Engineer: The target is a DUF4760 domain-containing protein from Haloferacales: MITIQGSTLVLATATLTGAVLGATANILWESWNKRKKRDNLRRAIWAEMMTVRPYLAGTFGPEGQFLRKTIYENNADDLTILSDDEVEAIVAFYGHIINLQAAVNQSGDETFDRNNTFAEAYMQSDVRVWFNHAVEQLYPHVDIDDGLDEVKIPGPVSL

The starting minibinder is: MNKEKIEKFLEKLKISLKKALSDHGEDSDLGDFFANFLLNQDTLEEKYKSAEFVKNIFKKKYADNPELKERLSKAMDDFIKFLESL

The predicted pose of the binder on its target:
């Protein structure tokens, strides 16, 4: 004959074990989702920065709204899930992007006027510095084949 | 062809700008930017006008550093003379 105390103890132990496993699973799931959201935001910002890079390197000339900031602006309230160093670099970079695009938007419509306005505004900005800082902060978190030095806007050639 | 000559001269210009900027503690990456900027102007006339514009940008930016200003202006003048020879 199984005693009522024996059956109650087995059931109570099973219930407690299940609650602990459930609480642990919930904690792990929330941590995993937060990490995935953070990494997805990093990849999205990275992708947008790479569309802007050719214009900052002088490879492409300004056309229309060539300095994209849509991903940054649509996700601005979530930036705090990134590190402080990431946030500082990204916000500073996009601040320069907004100012550069605004300067070019106020120029004449001719390609020559847009190009020269962009070149002058670019000269007076720190956009290169903050592009490279943001790239440095994001690079460990994105999975790309290129080396960091290949992605940064070039500096002096070392011997 | 003129395109190849221009590309070769812009490489020399890039090196001259970068050295001048670096020697004076300035951001030598500006040399890369402006060399590409000048390459990307569509016509010879646009390259010439843009080179004059870049020269004026350097004069304004580095007004307080006469040695750097003169070095950058000379490099730009050499490129302008090259364009005029085409």
């Amino acid at each position: 004959m199984i005693t009522i105390q024996g059956s109650t103890l087995v059931l109570a132990t099973a219930t407690l074990t299940g609650a602990v496993l459930g609480a642990t699973a919930n904690i792990l799931w929330e941590s995993w989702n937060k990490r995935k959201k953070r990494d997805n935001l990093r990849r999205a910002i990275w992708a947008e920065m790479m569309t802007v890079r050719p214009y900052l390197a002088g490879t492409f000339g300004p056309e229309g709204q060539f300095l994209r900031k849509t991903i940054y602006e649509n996700n601005a309230d979530d930036l705090t899930i990134l590190s402080d160093d990431e946030v500082e670099a990204i916000v500073a970079f996009y601040g320069h992007i907004i100012n550069l695009q605004a300067a070019v938007n106020q120029s004449g419509d001719e390609t020559f006027d847009r190009n020269n306005t962009f070149a002058e505004a670019y000269m007076q900005s720190d956009v290169r510095v903050w592009f490279n800082h943001a790239v440095e902060q994001l690079y460990p978190h994105v999975d790309i084949d290129d080396g960091l030095d290949e992605v940064k806007i070039p500096g002096p050639v070392s011997l | 062809m003129n395109k190849e000559k221009i590309e070769k001269f812009l490489e020399k210009l890039k090196i001259s700008l970068k050295k001048a900027l670096s020697d004076h503690g300035e951001d030598s990456d500006l040399g890369d930017f402006f060399a590409n900027f000048l390459l990307n102007q569509d016509t010879l006339e646009e390259k010439y006008k843009s080179a004059e514009f870049v020269k004026n940008i350097f004069k304004k930016k580095y007004a307080d550093n006469p040695e750097l200003k003169e070095r950058l202006s000379k490099a730009m003048d050499d490129f302008i003379k090259f364009l005029e020879s085409l």

All structures and shifts in binding discussed here are predicted rather than measured.

The first mutant is D29G. Binder D29, in helix 2, rests against target R128 and P154. Is the change predicted to improve on the starting design?

Analyst: Yes, by a wide margin, and it becomes the current lead. G29 only grazes target R128, P154 and G155, but binder D27 now reaches target P156, and binder F33 adds target L56 and A57. Removing the side chain probably lets its neighbours settle closer.

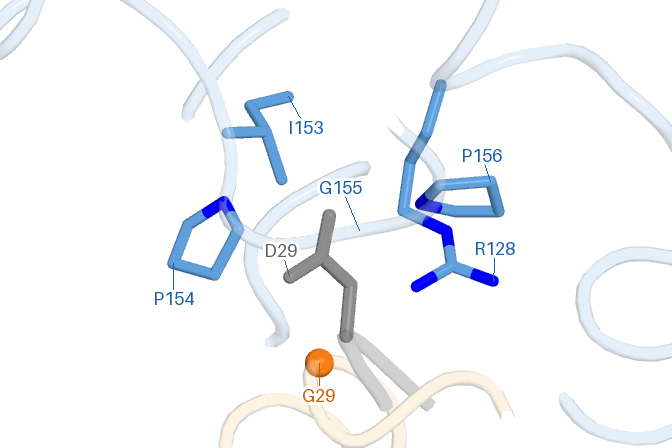
D29G, with the old residue in gray, the new in orange, and target R128, P154, G155 and P156 in blue. The close-ups each come from a single predicted structure, whose polar contacts are dashed; some don't hold up in repeat predictions, and the text doesn't count them.

Engineer: Binder F33 contacts target L56, A57, G58, F118, A119 and Y122, while F53 in helix 3 meets target N116 and E120. Should I prioritize F33L/F53H?

Analyst: No, predicted binding falls sharply. The mutant has no reliable placement on the target. Losing the broad contact of F33 may be responsible, but this pair cannot separate the two changes.

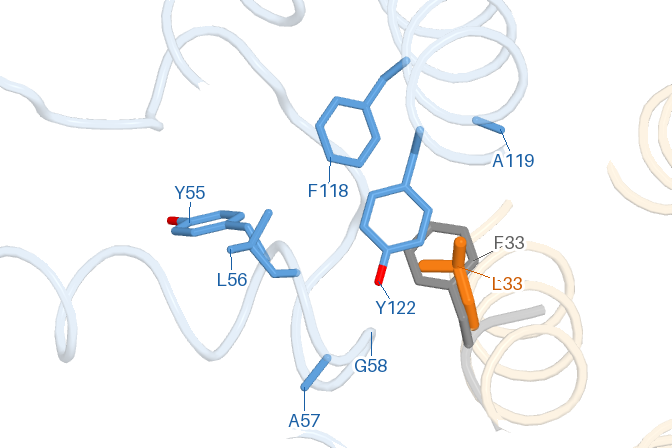
F33L among target L56, A57, G58, F118, A119 and Y122.

Engineer: F33V alone replaces that same ring in helix 2. Is it good or bad news for binding?

Analyst: Bad news: modelled binding suffers badly, and no convincing bound arrangement emerges. Valine is hydrophobic, but probably too short to bridge the target's 56–58 stretch and the helix carrying Y122.

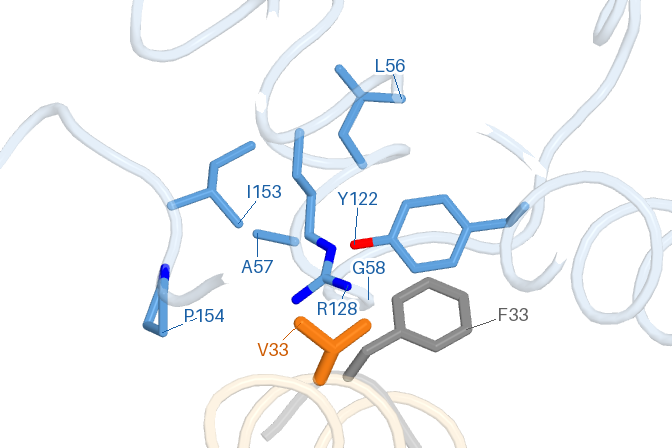
F33V beside target L56, A57, G58 and Y122.

Engineer: G29L puts leucine where the binder's glycine skims target R128, P154 and G155. Is it an improvement over the current lead?

Analyst: No, it is predicted to be a large step backward. L29 leans on target R128 and P154, as aspartate does, and binder D27 loses target P156. Both a charged and a hydrophobic side chain trail glycine, which suggests that bulk is the problem.

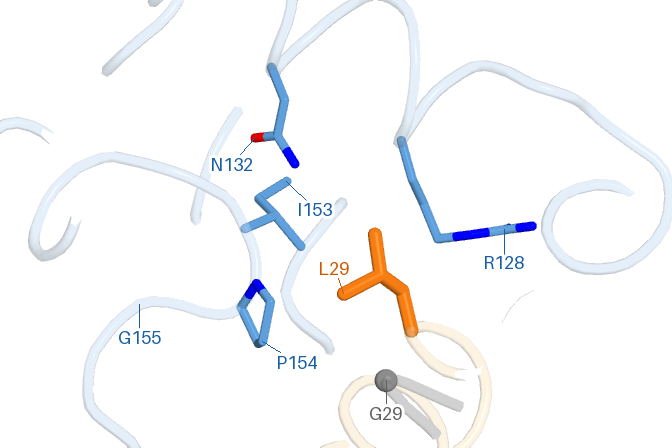
G29L near target R128, P154 and G155.

Engineer: Binder N40, in helix 2, hydrogen-bonds to the backbone of target G58 and T59. Which is expected to bind more tightly, N40T or the current lead?

Analyst: Neither; they look about equivalent, so N40 stays. T40 gives up the hydrogen bonds and sits against target T59. Those bonds may add little, or the new packing may compensate.

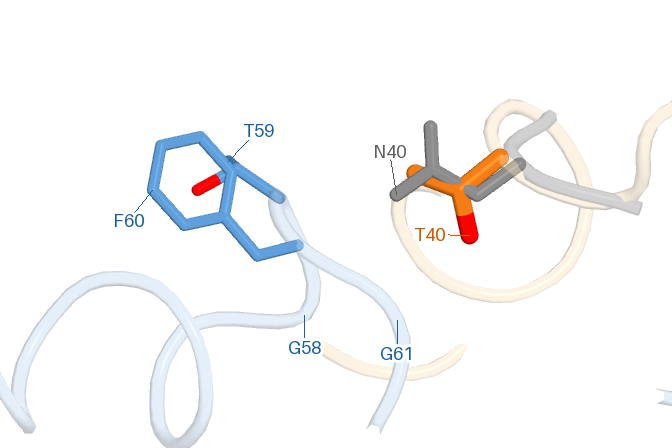
N40T alongside target G58, T59, F60 and G61.

Engineer: Binder K61, in helix 3, lies against target M123. How would you characterise the outcome of K61R?

Analyst: Predicted binding is essentially unchanged, and the current lead keeps lysine. Arginine also touches target M123, probably because both have a long carbon stem to lay against methionine. A contact between binder E46 and target F112 disappears at no evident cost.

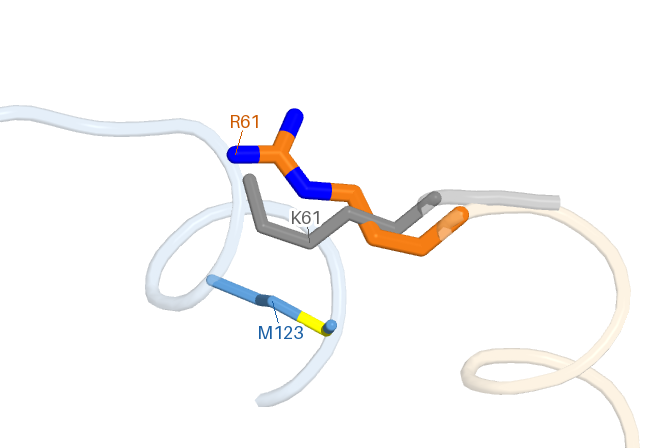
K61R next to target M123.

Engineer: Binder N36, in helix 2, hydrogen-bonds to the backbone of target A57 and touches G58. Binder K49, in helix 3, meets target F112. Is N36Y/K49R predicted to improve on the current lead?

Analyst: No, it is a big step backward. Y36 still touches target G58 and R49 still meets target F112, but the backbone bond is gone. Binder F33 also loses target A57, and binder E46 loses target F112. Tyrosine may fit poorly against that backbone, though either change could be responsible.

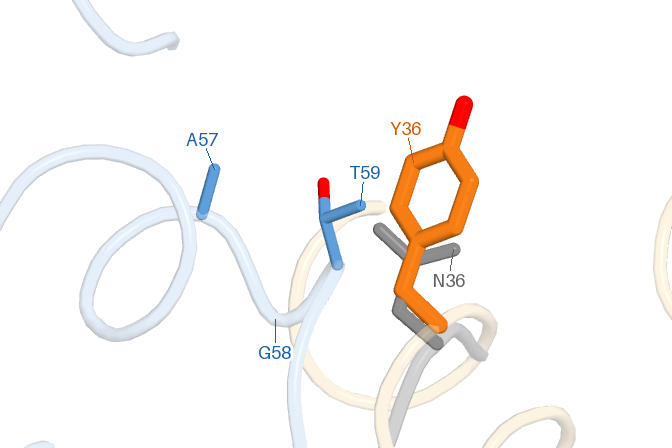
N36Y beside target A57, G58 and T59.

Engineer: F33M/F58L replaces the binder's ring between target L56 and Y122, plus a helix 3 ring that touches target M123. Should this mutant be a priority?

Analyst: No, computed binding drops steeply, with no dependable docked position. Flexible methionine may be a poor substitute for a flat, rigid ring, but F58L could contribute too.

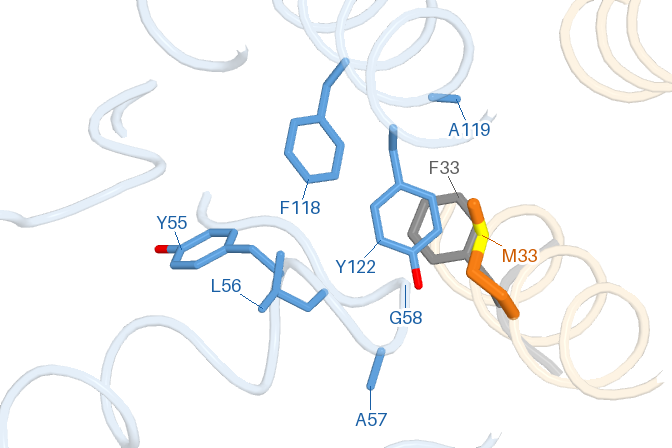
F33M among target L56, A57, G58, F118, A119 and Y122.

Engineer: Binder S50, in helix 3, only brushes target F112 and N116. Is S50H good or bad news for binding?

Analyst: Good news: predicted binding rises, and S50H joins D29G in the current lead. H50 nestles against target F112 and N115, although binder E46 loses its contact with F112. The larger, polar ring plausibly fills space that serine leaves empty, and suits both an aromatic and an amide neighbour.

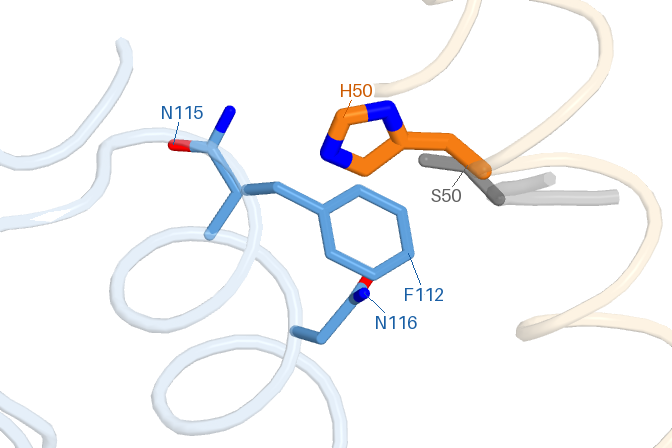
S50H with target F112, N115 and N116.

Engineer: F33K puts lysine in place of the binder ring that contacts target L56, F118, Y122 and their neighbours. Does it improve on the current lead?

Analyst: No, the prediction is far worse, and the binder's position becomes uncertain. Burying a charge in this largely nonpolar patch is probably costly, on top of losing the ring.

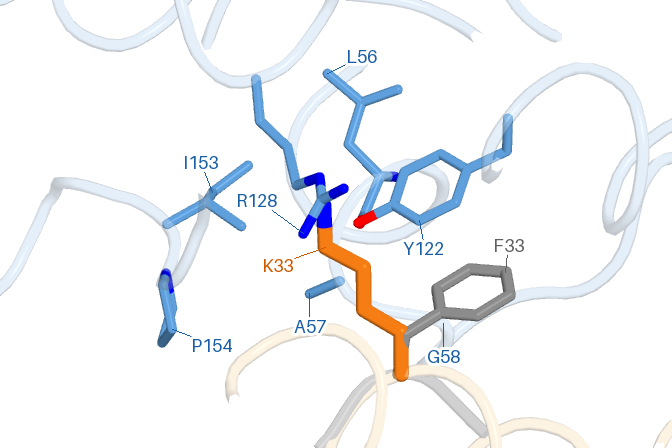
F33K laid onto the earlier design's pose, near target L56, A57, G58 and Y122.

Engineer: Binder F37, in helix 2, sits against target N115 and A119. Between F37S and the current lead, which binds more tightly in the predictions?

Analyst: The current lead, by far. S37 makes only a glancing contact with target G58, and binder H50 loses target F112. Binder Q41 picks up target N115, but serine probably leaves too much of the ring's space unfilled.

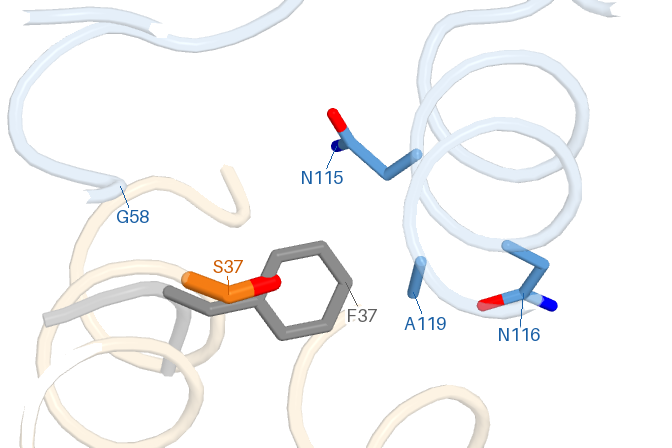
F37S near target G58, N115, N116 and A119.

Engineer: F33V/K49N changes the binder ring spanning target L56 and Y122, along with the lysine on target F112. How would you describe the outcome?

Analyst: Severely impaired binding is predicted, with no trustworthy complex to inspect. F33V alone causes a large loss in the earlier lead, so it is probably sufficient here, and the effect of K49N remains unknown.

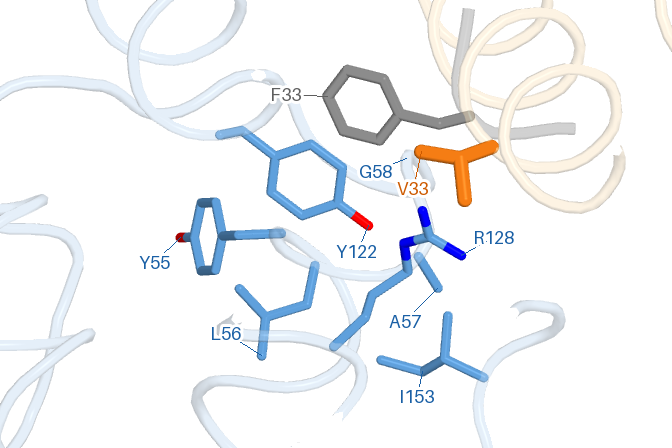
F33V beside target Y55, L56, A57, G58 and Y122.

Engineer: Binder F58 rests on target M123. Is F58R expected to be an improvement on the current lead?

Analyst: No, it is a major setback. R58 makes no lasting contact with the target. Methionine often pairs well with aromatic rings, so the loss may reflect missing nonpolar packing, or a charge that unsettles the binder's own helices.

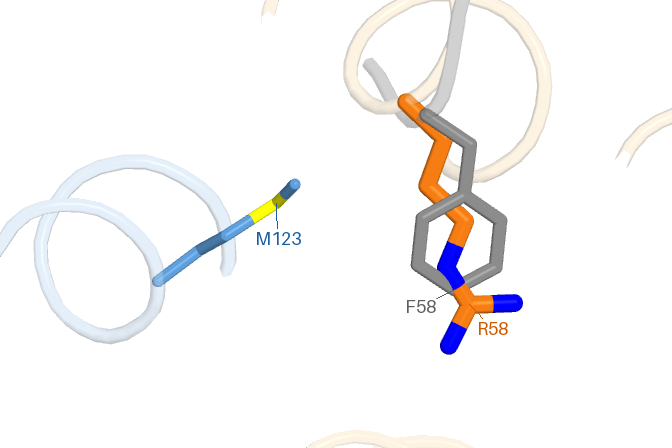
F58R and target M123.

Engineer: Binder N2, in helix 1, has no persistent target contact, while I57, in helix 3, touches target E120 and M123. Should I prioritize N2D/I57Q?

Analyst: Yes, modelled binding rises, and both changes enter the current lead. D2 stays off the interface, Q57 keeps both target neighbours, and binder K61 gains a hydrogen bond to the backbone of target M123. Glutamine may suit a spot beside charged E120 better than isoleucine does, but neither change can be credited alone.

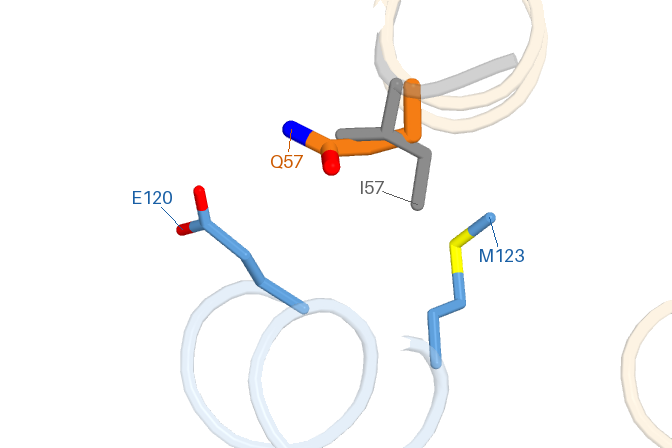
I57Q beside target E120 and M123.

Engineer: Binder H50 now touches target F112 and hydrogen-bonds to target N115, while binder F53 lies on target N116. Is H50S/F53I good or bad news?

Analyst: Bad news: predicted binding suffers. S50 hydrogen-bonds to target N116 instead, and I53 contacts target N116 and E120. Binder K60 loses its salt bridge to target E120, though binder L30, F37 and E46 gain contacts. Undoing the helpful histidine probably explains some of the decline, and the share due to F53I is unclear.

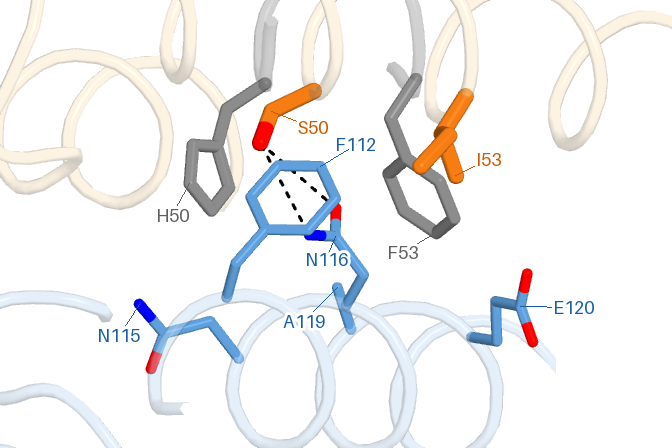
H50S/F53I with target F112, N115, N116 and E120.

Engineer: F33D places aspartate where the binder's ring meets target L56, A57, G58, F118, A119 and Y122. Is it an improvement over the current lead?

Analyst: No, computed binding is much poorer, and no credible binding position emerges. Aspartate is both short and charged, so it probably neither fills this patch nor tolerates burial there.

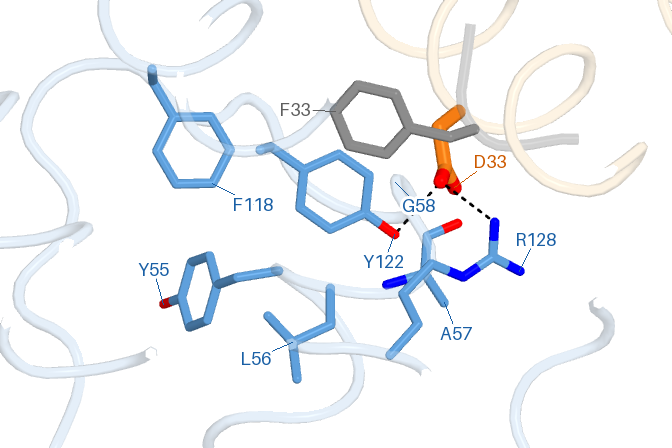
F33D among target L56, A57, G58, F118 and Y122.

Engineer: Which design comes out best overall?

Analyst: The one carrying N2D/D29G/S50H/I57Q, which has a confidently modelled interface and is predicted to bind far better than the start. Its sequence is: MDKEKIEKFLEKLKISLKKALSDHGEDSGLGDFFANFLLNQDTLEEKYKHAEFVKNQFKKKYADNPELKERLSKAMDDFIKFLESL

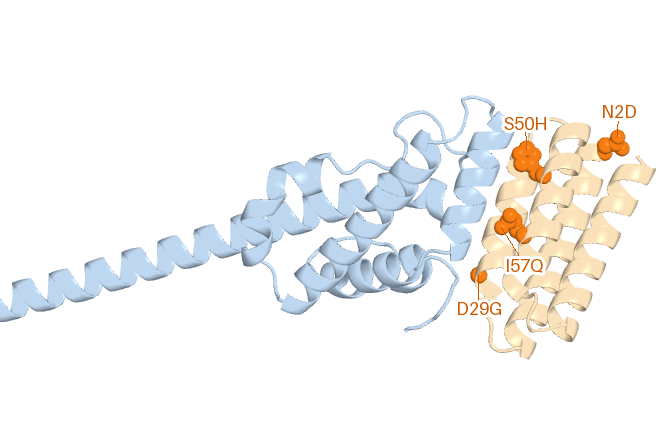
The final complex, with the target in pale blue, the binder in pale orange and the side chains that differ from the start as orange spheres.

Engineer: What does this target want from a binder?

Analyst: The predictions favor an aromatic core on binder helices 2 and 3. F33 spans target L56, A57, G58, F118, A119 and Y122, F37 covers target N115 and A119, and F58 joins binder L30 and F34 around target M123.

Around that core, they favor glycine at binder position 29, apparently leaving room for D27 to reach target P156 while keeping its salt bridge to target R128. Histidine at 50 suits target F112 and N115. Glutamine at 57 is supported only together with N2D, and the case for keeping N36, with its bond to the target backbone, also rests on a paired change. There is some latitude at 40, which accepts threonine, and at 61, which accepts arginine.

The predictions argue against aspartate or leucine at 29, serine at 37 and arginine at 58. Most consistently, they argue against giving up F33: every mutant with an aliphatic or charged side chain there, alone or paired, is expected to bind far worse.